# A nanobody against a Congregibacter DUF4174 protein

The target is a DUF4174 domain-containing protein from an unclassified Congregibacter. The binding site spans helices and loops and mixes charged side chains with leucines.

Target sequence: MKKFLFALLSICVAATVSAQNSDLLTDLHELRWEYRILVVNEPEAPQELIVRLQDNAEALNERRLAWFMISGNELRSNYVGPVANELRNNILLRLDPAVNDVILMGLDGGVKARGDEIDLEALYGTIDAMPMRRSELRK

Starting nanobody (VHH) sequence: QVQLQESGGGLVQAGGSLRLSCAASGSTISNYEVGWYRQAPGKQRELVAVILETRINYADSVKGRFTISRDNAKNTVYLQMDSLRPEDTAVYYCNAISYSGDGGDYWGQGTQVTVSS

Predicted starting complex, target first:
């Protein structure tokens, strides 16, 4: 499935640049099986939170965590790929988050935890207890 | 595996109504989160309505005019579109996602809705 798709896309990628536009992230469920996801909606101190997340980038990246922070009309993320203009609204529709919601989604795209503040140690503990994470660690 | 087939699109005057159907086969639609997307020419695909296990959400642009519903006996999800506007003109796609089952992400082929002024 992914292997066959990669083979077909490899032929197209050898032809080149238009693959960038077809890679726009439109919905978070497109990241399933590649990233765990943290959604933070309307946090009280968004700049302080971004600094904390950036300061912990190695630990977050090692867990394959993509974070998305919604503040007003802005969407911030550590996701490095191109993002569709509709992504912010599509997140809001799929998750319907309250102000201050912190939502953790597993690799399967399912919500695994929900709270109203970020505790990074608790976040790591929750991720590290997941079956697919435990399998990753045994490698 | 689920296969999705949209129907019910067509040409309608502004202020009119249409009901779109997303008929599922191969699996039970209630096992999925189902959304209706639309894509107008030259625009990115946008989610306009979603039916989840316990809740329904709408994009602000369609809230109060569109209604999503599910009929489990017919294995079908509907989008009732009322008070249609020319800006609702798009191809409408049904999407079904399973987070806990087969992990699948399934799309219909789309149905055209054209709203004339």

Numbering runs sequentially along each chain, without an antibody numbering scheme. All structures and outcomes here are model predictions, plausible but unverified by experiment. Each trial mutates the parent, meaning the best design so far, and is compared with it.

## CDR1, CDR3 and the target's arginines

Trial 1. The binder's Asn95, in CDR3, hydrogen-bonds to the target's Arg94. Is predicted binding weaker or stronger with N95D?

Prediction: Much weaker. The model cannot place the variant reliably. Aspartate might seem a natural partner for arginine, but the binder's Glu33 already pairs with Arg94, and a neutral amide may fit better here than a second acid.

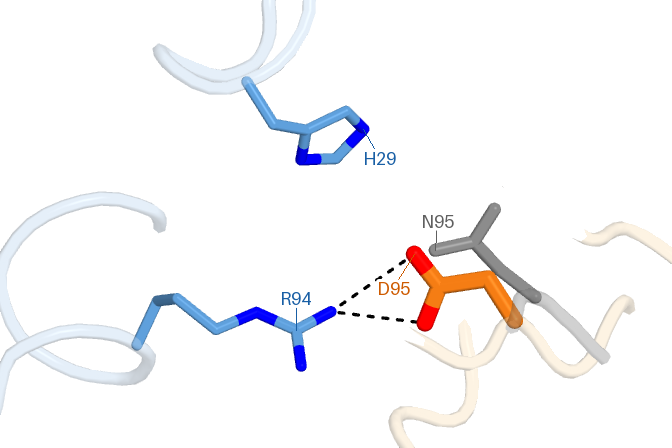
N95D near the target's His29 and Arg94, with the old side chain gray, the new one orange and target residues blue. Each close-up shows one of several predicted models, with close polar atoms joined by dashes; the text counts only contacts that most of the models share.

Trial 2. Ser98, in CDR3, hydrogen-bonds through its backbone to the target's Arg32. With S98Y, is the binder expected to become less sticky?

Prediction: Yes, less sticky. Tyr98 keeps that bond and the binder's Glu33 gains packing against the target's Arg94, but the backbone of the binder's Gly103 loses its bond to Arg32. The bulky ring may disturb the loop.

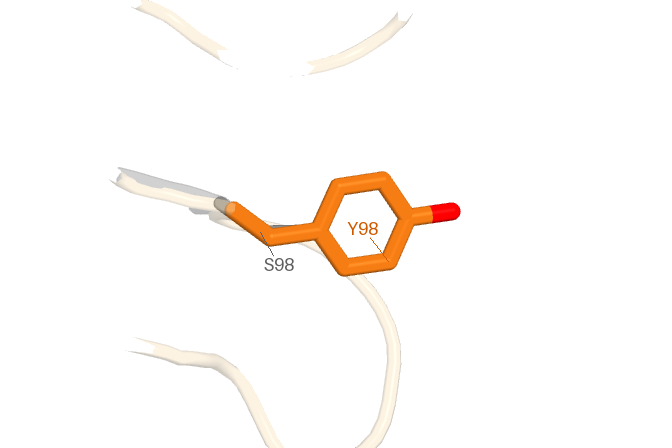
S98Y, with no target residue close enough to be drawn.

Trial 3. Glu33, in CDR1, forms a salt bridge with the target's Arg94. Does E33L reduce predicted affinity?

Prediction: Yes, greatly. No dependable binding arrangement emerges. Leucine cannot balance the arginine's charge, so losing the salt bridge is the likely cause.

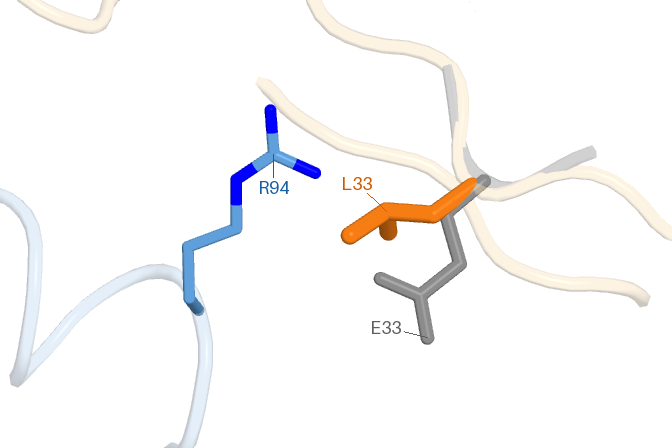
E33L laid onto the parent's pose, beside the target's Arg94.

Trial 4. In CDR3, Asn95 bonds to the target's Arg94, and Tyr99 rests against the target's Gly109 and Gly110. How does predicted affinity change with N95D/Y99F?

Prediction: It falls steeply, and the docking is uncertain. N95D does this much alone, so we learn little about removing the tyrosine's hydroxyl.

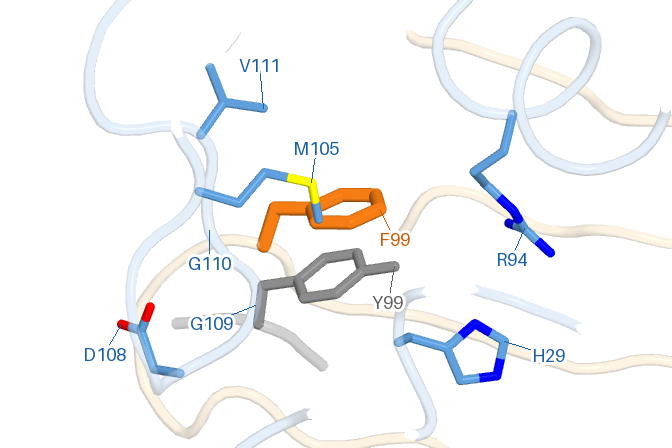
Y99F, with target residues including His29, Arg94, Gly109 and Gly110.

Trial 5. Further along CDR3, Gly104 grazes the target's Arg32, and Asp105 hydrogen-bonds to the target's His29. Weaker or stronger in the model: the binder with G104S/D105E?

Prediction: Far weaker, with no trustworthy placement. The longer glutamate may overshoot His29, or serine may restrict the loop, but the two effects cannot be separated.

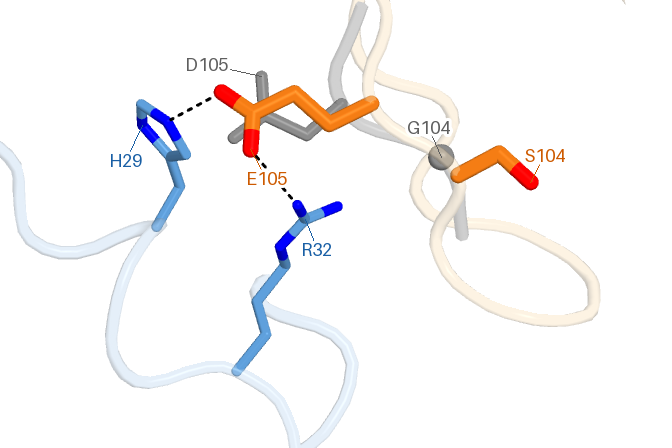
G104S/D105E near the target's His29 and Arg32.

## CDR2 and the surface around the target's Leu93

Trial 6. Ala59, in CDR2, only brushes the target's Leu93, as Gly104 in CDR3 does the target's Arg32. Is the A59L/G104E variant predicted to be less sticky?

Prediction: No, it becomes stickier and is the new parent. Leu59 packs against the target's Asn89 and Leu93, while Glu104 still makes only marginal contact with Arg32. The backbone of the binder's Arg45 gains a hydrogen bond to the target's Asn90, and the binder's Tyr99 loses its packing on the target's Gly110. Better nonpolar packing and an acid near an arginine could both help, and neither mutation is tested alone.

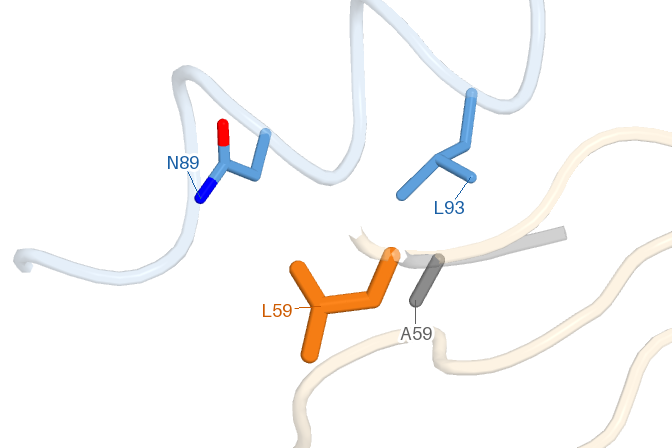
A59L beside the target's Asn89 and Leu93.

Trial 7. Asn57, in CDR2, hydrogen-bonds to the backbone of the target's Leu93 and packs against that residue and the target's Asp96. The binder's Leu59 lies against Asn89 and Leu93. Does N57D/L59Y lower the computed affinity?

Prediction: Yes, sharply. The model finds no convincing complex. Asp57 would lose the amide's hydrogen-bond donor and bring negative charge near Asp96, while Tyr59 may be too large. Either could be responsible.

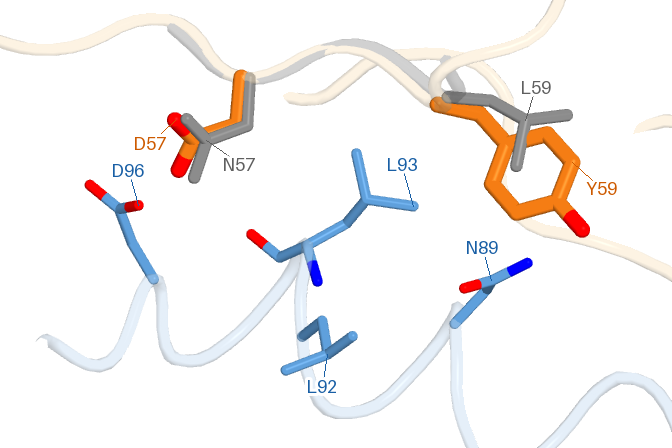
N57D/L59Y laid onto the parent's pose, near the target's Asn89, Leu93 and Asp96.

Trial 8. Tyr58, in CDR2, lightly contacts the target's Leu93, and Asn95, in CDR3, bonds to the target's Arg94. What happens to predicted affinity with Y58W/N95G?

Prediction: It drops a long way, and the binder's position is unresolved. Glycine removes the side chain that bonds to Arg94, and tryptophan may crowd its neighbors, but their shares are unknown.

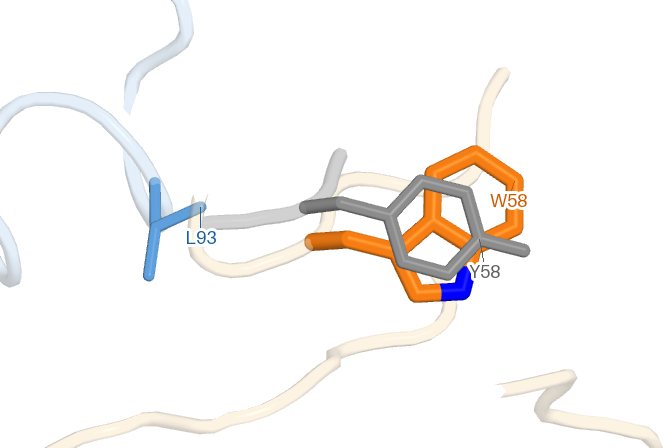
Y58W beside the target's Leu93.

Trial 9. The binder's Asn57 bonds to the target's Leu93 backbone and sits against Asp96. Is modelled binding weaker or stronger with N57R?

Prediction: Much weaker. Arg57 packs against Asp96 and forms a salt bridge with it, but gives up its hold on Leu93. The binder's Leu59 also leaves the target's Asn89, and the binder's Arg45 loses a salt bridge to the target's Glu30. The new charge pair apparently cannot replace the close fit of a short amide.

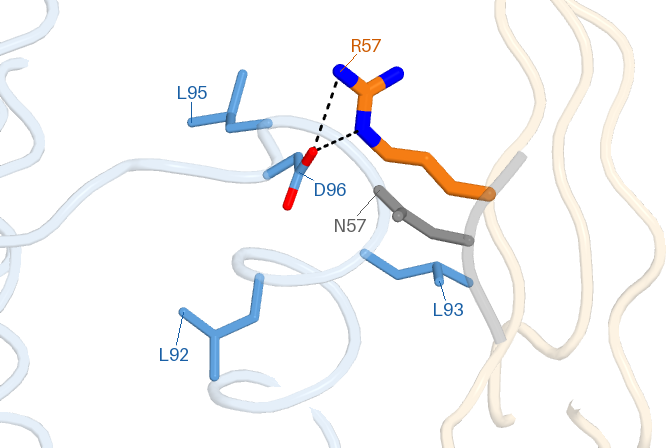
N57R near the target's Leu92, Leu93, Leu95 and Asp96.

Trial 10. The binder's Glu33 pairs with the target's Arg94, and its Asn57 bonds to the target's Leu93 backbone. With E33Q/N57H, should we expect a less sticky binder?

Prediction: Yes, far less sticky, and no pose is well supported. Glutamine keeps glutamate's shape but lacks its charge, and a histidine ring may miss the backbone bond. Both positions also suffer when mutated singly, so either mutation might suffice.

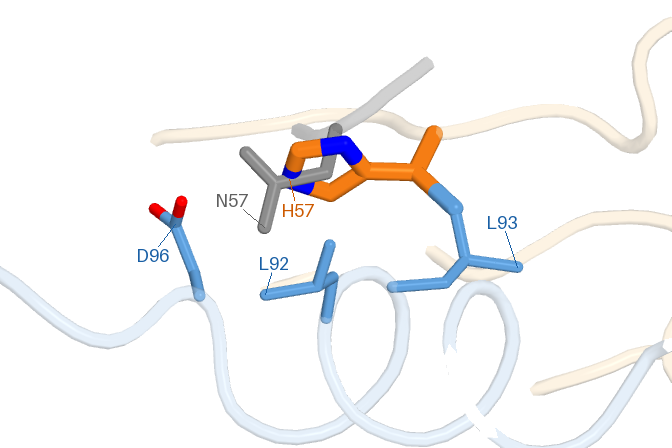
N57H near the target's Leu92, Leu93 and Asp96.

Trial 11. The binder's Tyr58 sits at the very edge of the target's Leu93. Does Y58F reduce predicted affinity?

Prediction: Yes, by a large margin. Phe58 contacts Leu93 just as faintly, yet elsewhere the binder's Arg45, Val50 and Leu59 lose contacts with the target's Asn90, Leu93 and Asn89, respectively. The hydroxyl may support the binder's own shape, since its direct contacts do not explain the drop.

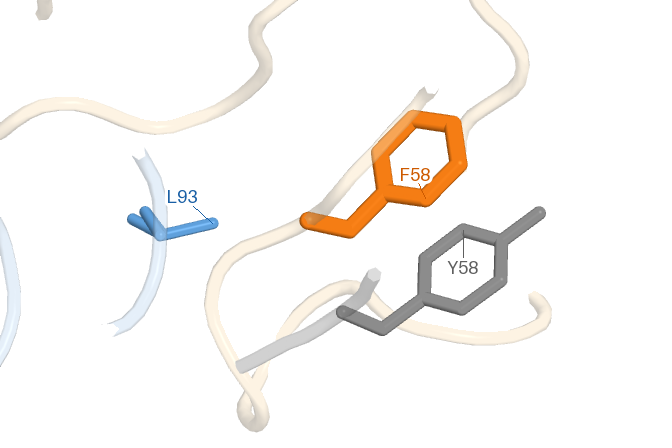
Y58F beside the target's Leu93.

Trial 12. The binder's Asn57 nestles against the target's Leu93 and Asp96, bonding to the leucine's backbone. How does predicted affinity respond to N57W?

Prediction: It falls heavily, and the model settles on no reliable pose. Tryptophan is probably too bulky. Together with the other substitutions here, this suggests a need for a small, neutral hydrogen-bond donor.

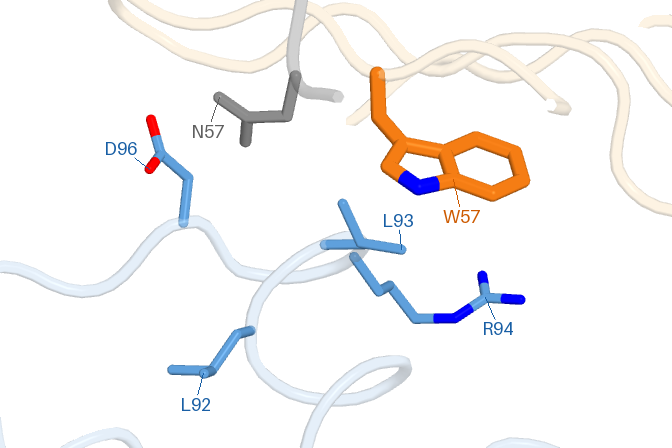
N57W among the target's Leu92, Leu93, Arg94 and Asp96.

## The polar surfaces facing CDR3 and CDR2

Trial 13. In the parent, Ile97 of CDR3 packs against the target's His29. Weaker or stronger, by prediction: the binder with I97R?

Prediction: Much stronger, and this variant becomes the parent. Arg97 forms a salt bridge with the target's Asp27 and packs against the target's His29 and Arg94. The binder's Gln44 and Asp105 gain packing on the target's Glu86 and His29, respectively, while its Arg45 loses the salt bridge to Glu30. Arginine's long chain probably preserves the packing while reaching an acid, which seems to outweigh the like charge of nearby Arg94.

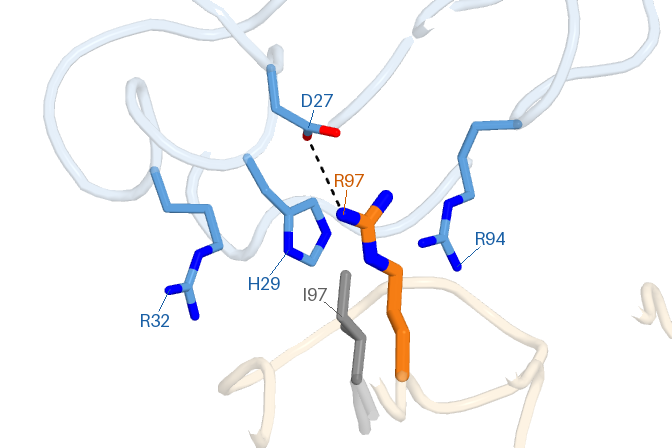
I97R among the target's Asp27, His29, Arg32 and Arg94.

Trial 14. The binder's Asn95 hydrogen-bonds to the target's Arg94. With N95L, does the modelled binder become less sticky?

Prediction: Yes, less sticky. Leu95 hardly reaches Arg94. Leucine is close to asparagine in size but cannot make the hydrogen bond, which likely explains the loss.

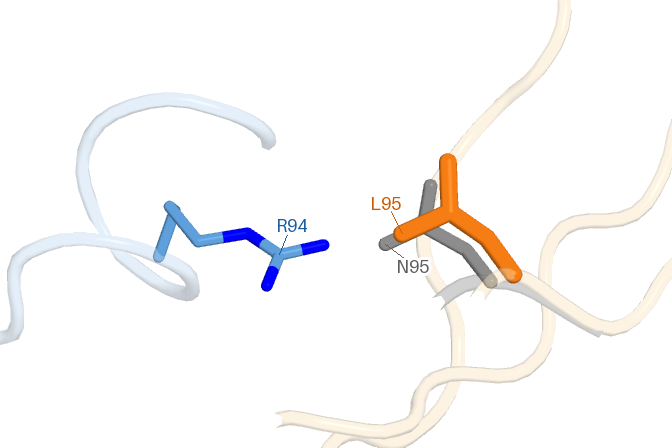
N95L beside the target's Arg94.

Trial 15. Arg55, in CDR2, packs against the target's Asp96 and forms a salt bridge with it. Does R55K reduce the expected affinity?

Prediction: Yes, it does. Lys55 keeps both interactions, but the binder's Gln44 and Leu59 lose packing on the target's Glu86 and Leu93, respectively. Charge alone seems insufficient, and arginine's broader tip may seat the binder better.

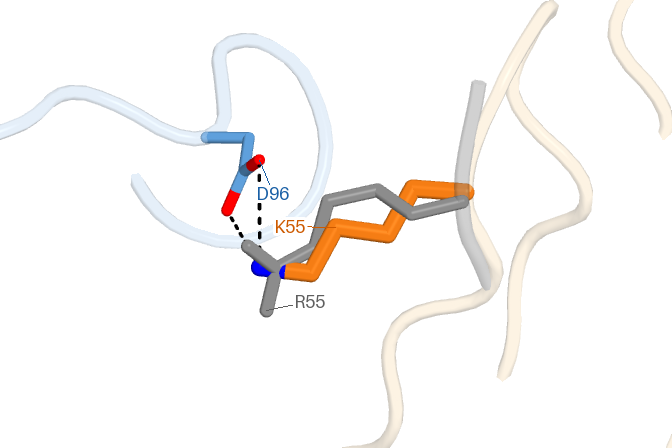
R55K beside the target's Asp96.

Trial 16. In the current parent, Glu104 of CDR3 forms a salt bridge with the target's Arg32. What change in predicted affinity follows from E104D?

Prediction: It holds about steady, and the parent is retained. Asp104 makes the same salt bridge, suggesting that either length of acid can reach Arg32.

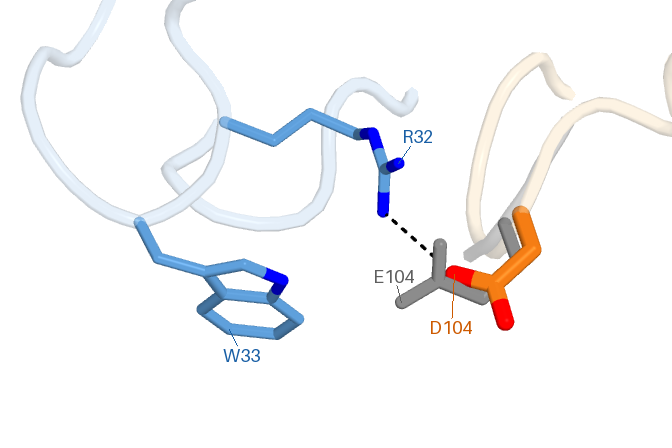
E104D near the target's Arg32 and Trp33.

## The whole interface

The best design carries A59L/I97R/G104E. It is predicted to bind far better than the starting nanobody, and its interface is modelled with confidence.

Final sequence: QVQLQESGGGLVQAGGSLRLSCAASGSTISNYEVGWYRQAPGKQRELVAVILETRINYLDSVKGRFTISRDNAKNTVYLQMDSLRPEDTAVYYCNARSYSGDGEDYWGQGTQVTVSS

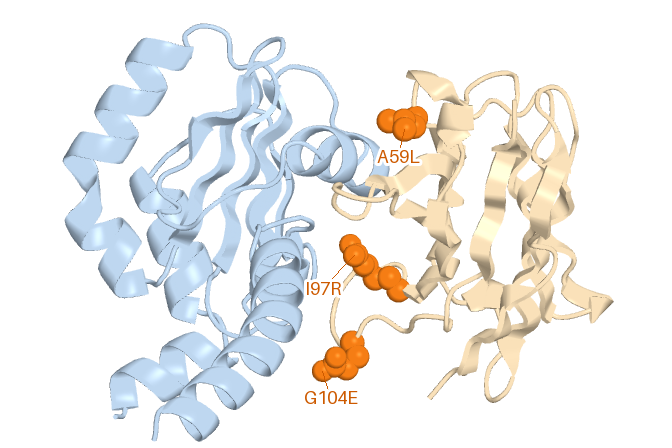
The final complex, with the target pale blue, the binder pale orange and the side chains that differ from the start as orange spheres.

The predictions favor a binder that surrounds the target's Arg94 with an acid at position 33 and a neutral amide at 95. Arginine at binder position 97 adds a salt bridge to the target's Asp27, the clearest gain from a single mutation.

Along the target's Asn89, Leu93 and Asp96, they favor the binder's Asn57 for its backbone bond, arginine over lysine at 55, and tyrosine at 58. Leucine at 59 packs well, though its benefit appears only together with G104E. Binder position 104 accepts either acid opposite the target's Arg32, and the best design keeps Asp105 against the target's His29. Its framework residues Tyr37, Gln44, Arg45, Glu46 and Leu47 also contact the target but remain untested.

The predictions argue against removing the charge at binder position 33, replacing the amides at 57 or 95, putting tyrosine at 98, or dropping the hydroxyl at 58. On this target, a new salt bridge appears to help when the surrounding fit survives.